Side-chain replacements in a minibinder against an archaeal Sm protein

The target is an Sm domain-containing protein from Archaea, a member of a family known for forming RNA-binding rings.

Target sequence: MKNRPSKIKDPERNPLKTLQRAINNKILVRLKDGHEYTGRLIETDAYMNLVLTEAEELDKQGDPVARFGEVFIRGNNILYIKPDLTALGKGEY

The site combines an exposed β-strand of the target with a neighbouring helix and nearby loops. The starting design is a 63-residue minibinder that meets it with three strands and a helix.

Starting binder sequence: SPSRRVKYYKVYEFEVNGMTLKLVILYFENGEVVKYIIIPNPTEEELREIIEILFEIEEAAAQ

Modelled complex:
């Protein structure tokens, strides 16, 4: 029963709902190869594919290496997502 | 400035389309809360390693 879809009303405990509520927020995405993207989340789906706008790619040392209007990230390449870079005004770059 | 050290963390799981999604919530001694979504299905050891990386990132950012 724990960690089931029946907890959908509590987005603080549901990672899919947490991501959906992050639409239009700046997020950080780390890929399995160590590269990171930041950008505004404009679209996600049930496979965790993402579309970011105003995106920057960071290298493994955290240095910006590219900027994009939009970037598509396949969910199977993602290691983790920080969905709320703007929640406290900290960590936003 | 306030110390930004992780006090404890929680992990929640949600299964969708054959994936196990994990939500990691870091609770800091100063009252801050930071969330991460972890994809794909890591082993328990991999999850612990990822969480340790998240601690390092978030605690270092408090410098």
């Amino acid at each position: 029963m724990k960690n089931r879809p029946s907890k959908i009303k509590d987005p603080e405990r549901n990672p899919l709902k947490t991501l959906q509520r992050a639409i239009n927020n700046k997020i950080l995405v780390r890929l399995k190869d160590g590269h990171e993207y930041t950008g505004r989340l404009i679209e996600t789906d049930a496979y965790m594919n993402l579309v970011l706008t105003e995106a920057e790619e960071l290298d493994k040392q955290g240095d910006p290496v590219a900027r994009f209007g939009e970037v598509f990230i396949r969910g199977n390449n993602i290691l983790y997502i920080k969905p709320d870079l703007t929640a406290l005004g900290k960590g936003e770059y | 400035s306030p110390s930004r050290r992780v006090k404890y963390y929680k992990v929640y799981e949600f299964e969708v389309n054959g994936m196990t999604l994990k939500l990691v919530i870091l609770y800091f001694e100063n009252g801050e809360v930071v969330k991460y979504i972890i994809i794909p299905n890591p082993t328990e050891e991999e999850l612990r390693e990822i969480i340790e990386i998240l601690f390092e990132i978030e605690e270092a950012a408090a410098q």

In the starting complex, binder I37 in strand 3 and I39 just beyond it make backbone hydrogen bonds with target I81 and L79. Binder strands 1 and 2, with the loop between them, cover target R13 to L16 and A46 to M48, while the binder helix lies against target L79, Y80 and K82.

Every structure and outcome here comes from computation, not from an assay. Each variant makes one replacement in the template, meaning the best design so far, and is ranked against it.

Variant 1. Y36→A, in binder strand 3, is expected to hurt. The tyrosine rests against target Y80 and K82, right beside the backbone pairing between the chains, and with alanine the binder can no longer be placed on the target with confidence. A methyl group covers far less surface than an aromatic ring, so the likely cause is lost packing around the paired strands. Y36 stays.

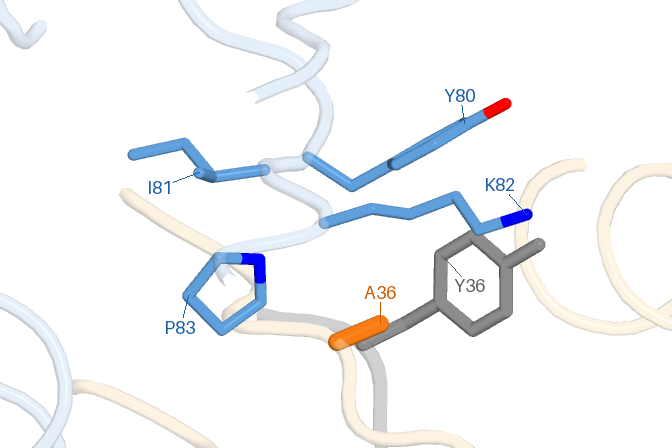
Binder Y36→A near target Y80, I81, K82 and P83, with the old side chain in gray, the new one in orange and target residues in blue. Only one of the repeated predictions is pictured each time, with dashes for its possible hydrogen bonds; the text counts only contacts that most of the models share.

Variant 2. The strand 2 replacement L23→F is also expected to hurt. Leucine fits against target R13 and P15, whereas the phenylalanine variant gives no dependable model of the complex. Both side chains are hydrophobic, which suggests a problem of size or shape: a rigid ring may not fit the space that leucine fills. The template keeps L23.

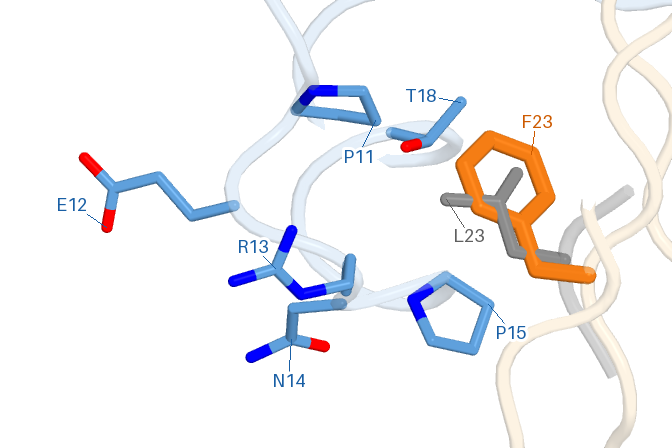
Binder L23→F with target P11 through P15 and T18.

Variant 3. N17→Q, in the loop between binder strands 1 and 2, is expected to make little difference. Asparagine hydrogen-bonds to the backbone of target A46 and leans on Y47. Glutamine, one methylene longer, touches both residues and moves its hydrogen bond to Y47. One polar contact seems to substitute for the other, and N17 is retained.

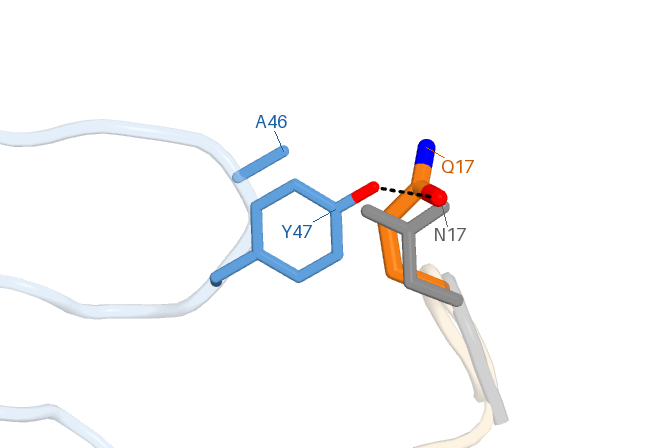
Binder N17→Q beside target A46 and Y47.

Variant 4. With I38→E in strand 3, the replacement is expected to hurt badly. Isoleucine only grazes target L79 and Y80, yet the glutamate variant has no reliable placement, so direct contacts do not explain the size of the loss. Isoleucine is β-branched and favors an extended backbone, and it may keep this strand in shape for pairing in a way that a flexible, charged side chain cannot. I38 stays.

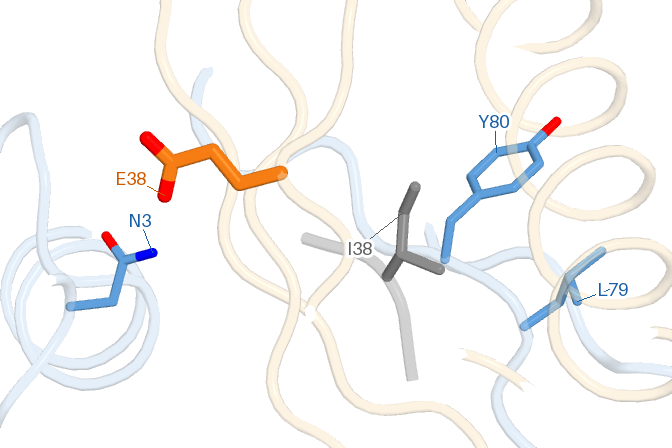
Binder I38→E, laid onto the template's pose, with target N3, L79 and Y80.

Variant 5. No real change is expected from P40→E, in the loop after strand 3. Proline contacts target K32, while glutamate lies against L79 instead. Although the new side chain is acidic, it forms no salt bridge with that lysine in the model. The exchange of contacts appears to be even, and the template keeps P40.

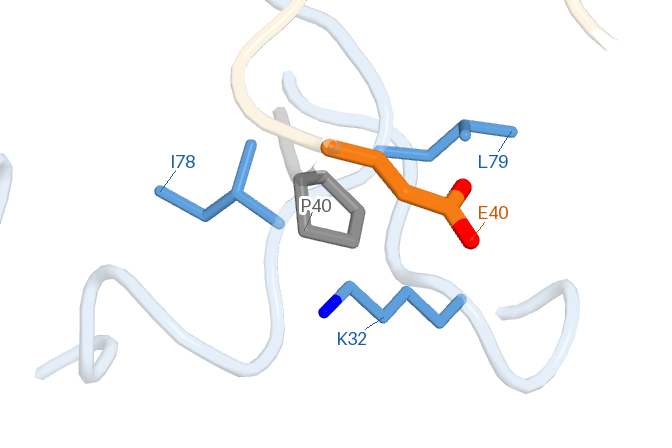
Binder P40→E with target K32, I78 and L79.

Variant 6. K35→E reverses a charge in strand 3 and is expected to be neutral. Lysine sits against target P83, and glutamate makes only glancing contact with T18, I81, K82 and P83. Since opposite charges rank alike, charge at this position probably contributes little to the interface. K35 remains.

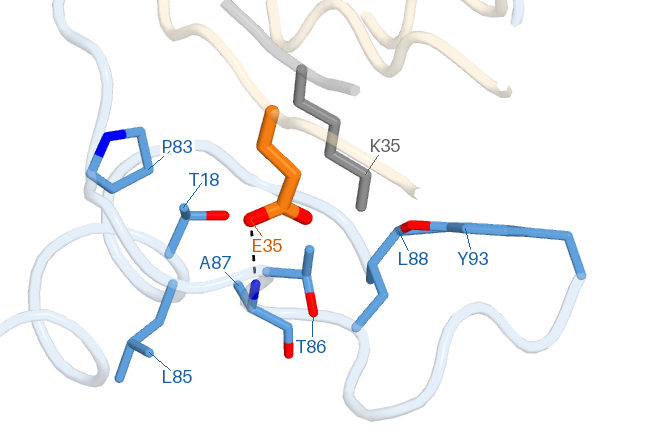
Binder K35→E with target T18, P83, L85 through L88 and Y93.

Variant 7. F14→Q, in strand 1, is expected to help. Phenylalanine lies across target N14, P15 and L16, where the target helix begins. Glutamine keeps the contact with P15 and adds hydrogen bonds to N14 and to the backbone of L16, and nearby binder V16 comes against target A46. The first turn of a helix has backbone NH groups without helical partners, so an amide plausibly suits this spot better than a ring that can only cover it. This variant becomes the template.

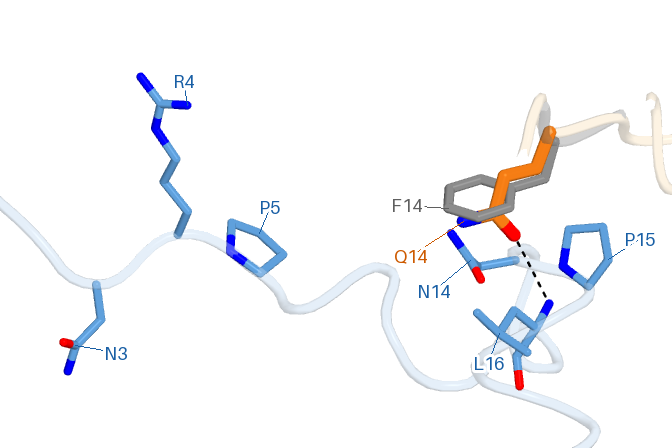
Binder F14→Q with target N14, P15 and L16, along with N3, R4 and P5.

Variant 8. In strand 2, L21→I is expected neither to help nor to hurt. Leucine and isoleucine both contact target P15 and M48. This nonpolar patch apparently accepts either branching pattern in a side chain of the same size. The template continues with L21.

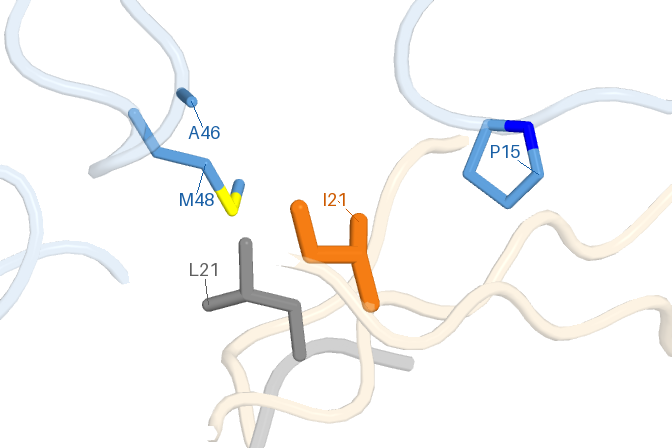
Binder L21→I among target P15, A46 and M48.

Variant 9. L54→F, in the binder helix, is expected to leave the design about level. Leucine touches target Y80, while phenylalanine reaches both Y80 and K82, and the binder shifts on the target. Binder Y36 gives up those same two residues and moves to P83, and binder Q14 loses its hydrogen bond to target N14. Meanwhile binder M19 and I37 pick up target M48 and Y80, respectively. The gains and losses seem to cancel, and L54 is kept.

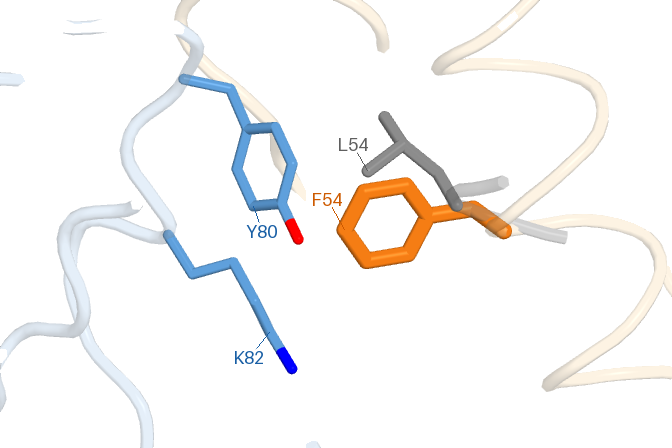
Binder L54→F next to target Y80 and K82.

Variant 10. Y12→F removes a hydroxyl from strand 1, with no appreciable effect expected. Either ring rests against target R13. In this template the contact therefore seems to depend on the aromatic surface, a common partner for arginine, more than on the hydroxyl. Y12 stays.

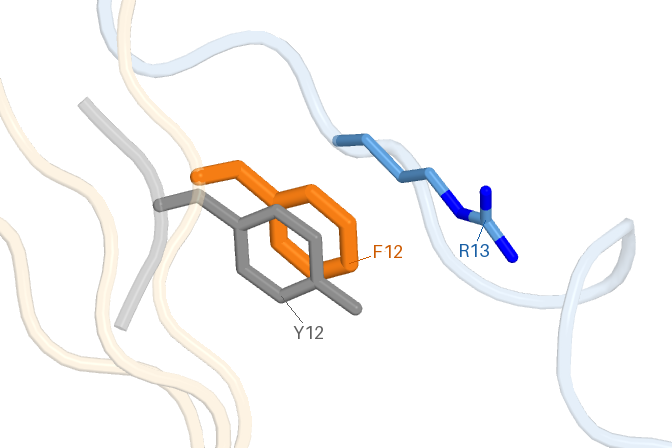
Binder Y12→F beside target R13.

Variant 11. Back at position 14, Q14→W is expected to hurt. Tryptophan covers target N14 and P15 but makes neither of the glutamine's hydrogen bonds. Elsewhere, binder L21 gains target L16 and binder I39 gains I81, while binder L23 loses T18 and binder P40 loses K32. Both aromatic residues tried here rank below glutamine, supporting the inference that polar pairing matters more than bulk at this spot. The template keeps Q14.

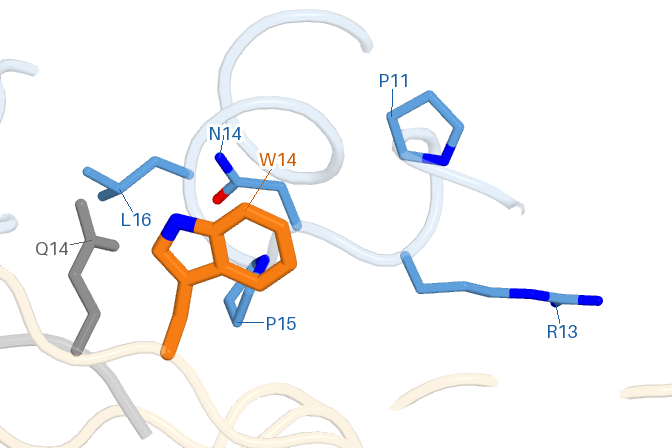
Binder Q14→W with target P11 and R13 through L16.

Variant 12. I39→G, just past strand 3, is expected to help greatly. Isoleucine presses against target M48 and I78, and glycine gives up both contacts while preserving the backbone hydrogen bond with L79. Binder I37 and P40 now reach target M48, and P40 leaves K32 and meets G75. The isoleucine may have held its neighbours away from the surface, or glycine may allow a backbone turn that seats the loop better. G39 joins Q14 in the new template.

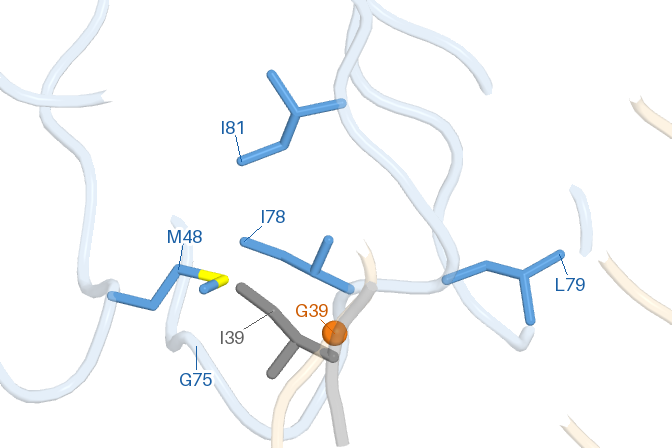
Binder I39→G with target M48, G75, I78, L79 and I81.

Variant 13. E13→R, a charge reversal in strand 1, is expected to have little effect. Glutamate only brushes target P15, and arginine finds no consistent partner. The side chain appears to lie outside the working interface of this template, so E13 remains.

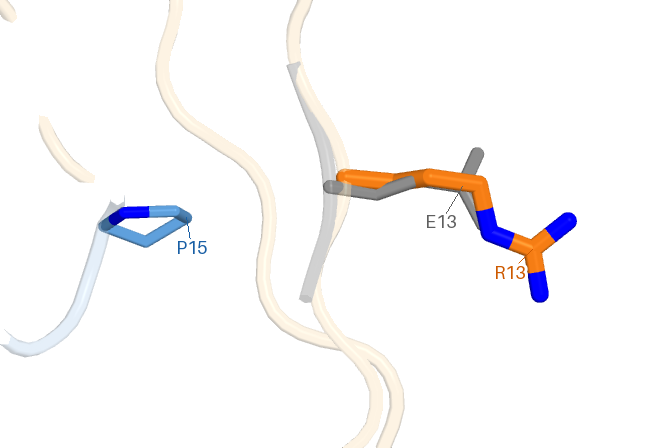
Binder E13→R near target P15.

Variant 14. The strand 2 replacement K22→Y is expected to help. Lysine makes marginal contact with target P15, whereas tyrosine lies against K7 in the target's N-terminal segment. More of that segment joins the interface: binder Y9 meets P5, binder Y12 meets D10, and binder V11 forms a backbone hydrogen bond with I8. Binder I37 and P40 lose their contacts with target M48. The ring may offer a platform for the aliphatic part of K7, helping the segment settle along strand 1. Y22 is carried forward with Q14 and G39.

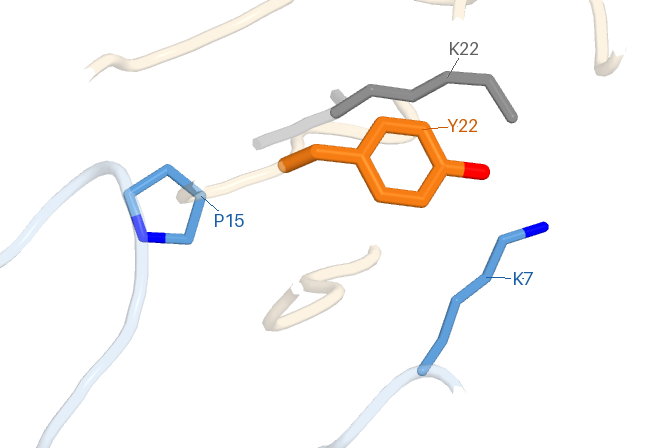
Binder K22→Y with target K7 and P15.

Variant 15. Y9→M, in strand 1, is expected to hurt. Tyrosine hydrogen-bonds to the backbone of target N3 and rests on P5, while methionine holds no lasting contact with the target. Binder Y12 also loses a hydrogen bond to target R13, and binder E13 loses contact with K7. A close approach of like charges, binder K10 and target R13, disappears too, but evidently does not compensate. The tyrosine probably helps hold the N-terminal segment in place, and it stays.

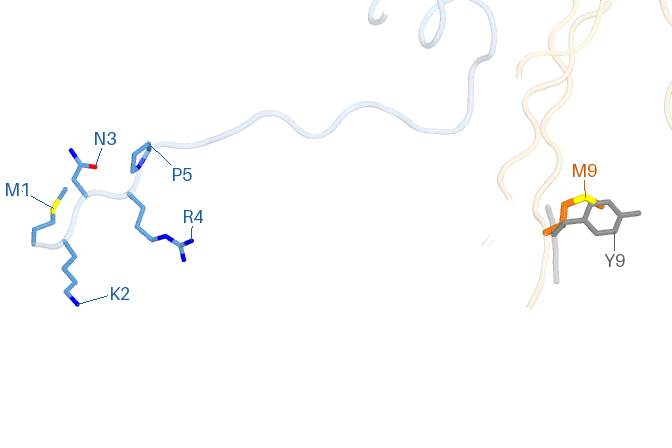
Binder Y9→M alongside target M1 through P5.

Variant 16. In the binder helix, E58→Y is expected to hurt severely. Glutamate forms a salt bridge with target K82, which the uncharged tyrosine hardly reaches. Binder L54, one turn away, also loses its contact with target Y80. The charge pair may thus both attract the target and position the helix over its strand. E58 is retained.

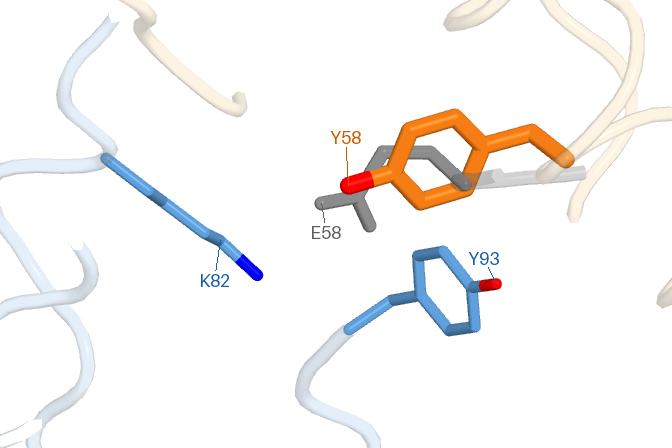
Binder E58→Y with target K82 and Y93.

Variant 17. I38→P, in strand 3, is expected to hurt a great deal. Both residues only skim target L79 and Y80, and proline also brushes M48. Binder I37 and P40 gain target M48 and binder I57 gains Y80, and binder K10 is no longer close to target R13. However, binder Q14 loses its packing against target L16, and binder N17 loses its hydrogen bond to the A46 backbone. Proline lacks a backbone NH and fits poorly in a strand. Together with the glutamate result, this suggests that I38 supports the binder's own structure, though the contacts alone do not establish that. The template keeps I38.

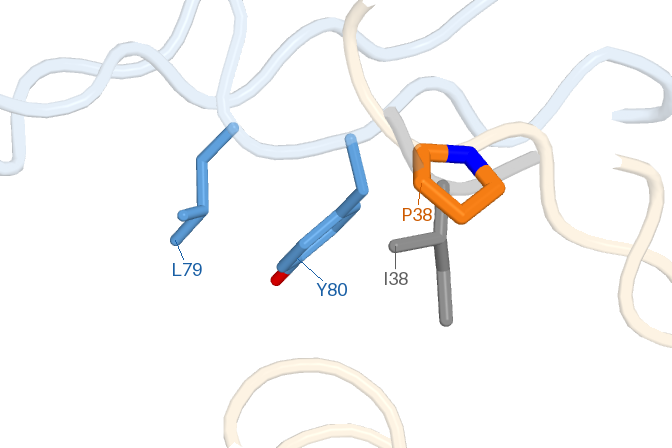
Binder I38→P beside target L79 and Y80.

The best design of the series is variant 14, which carries F14→Q/K22→Y/I39→G relative to the start. It ranks far above the starting design, and its interface is predicted with confidence.

Final binder sequence: SPSRRVKYYKVYEQEVNGMTLYLVILYFENGEVVKYIIGPNPTEEELREIIEILFEIEEAAAQ

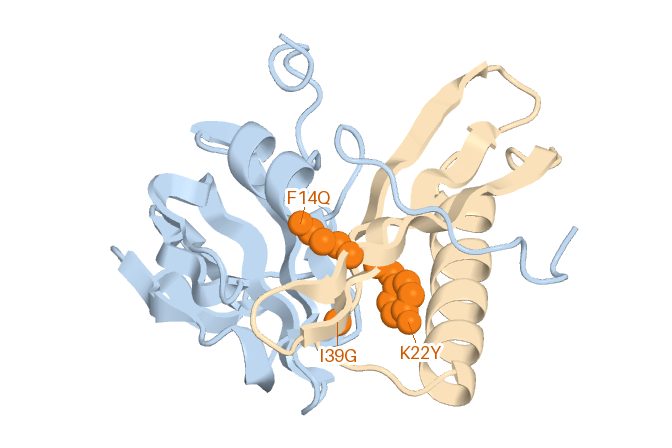
The whole final complex, with the target in pale blue, the binder in pale orange and the replacements F14→Q/K22→Y/I39→G as orange spheres.

Against this target, the predictions favor a binder that pairs its backbone with target L79 and I81, here through positions 39 and 37, and surrounds that pairing with suitable side chains. Binder Y36 supplies a ring over target Y80 and K82, binder I50 and L54 add hydrophobic cover, and an acidic residue at 58 meets K82. Glycine is strongly favored over isoleucine at 39. At 38, isoleucine is strongly favored over glutamate or proline, despite making little contact with the target.

Around target P15, the predictions favor medium-sized aliphatic side chains on the binder: leucine or isoleucine at 21, and leucine at 23. At the start of the target helix they favor glutamine at binder position 14, where it can hydrogen-bond to N14 and the L16 backbone. Along the target's N-terminal segment they favor tyrosines at binder positions 9 and 22, against P5 and K7, accompanied by a second backbone pairing with target I8.

Binder positions 12, 13, 17, 35, 40 and 54 each tolerate the one alternative tried, without gain, although all were tested before Y22 was in place. The changes to avoid, by these predictions, are aromatic bulk at 14 or 23, trading the tyrosine for methionine at 9 or alanine at 36, placing a poor strand former at 38, and giving up the salt bridge at 58.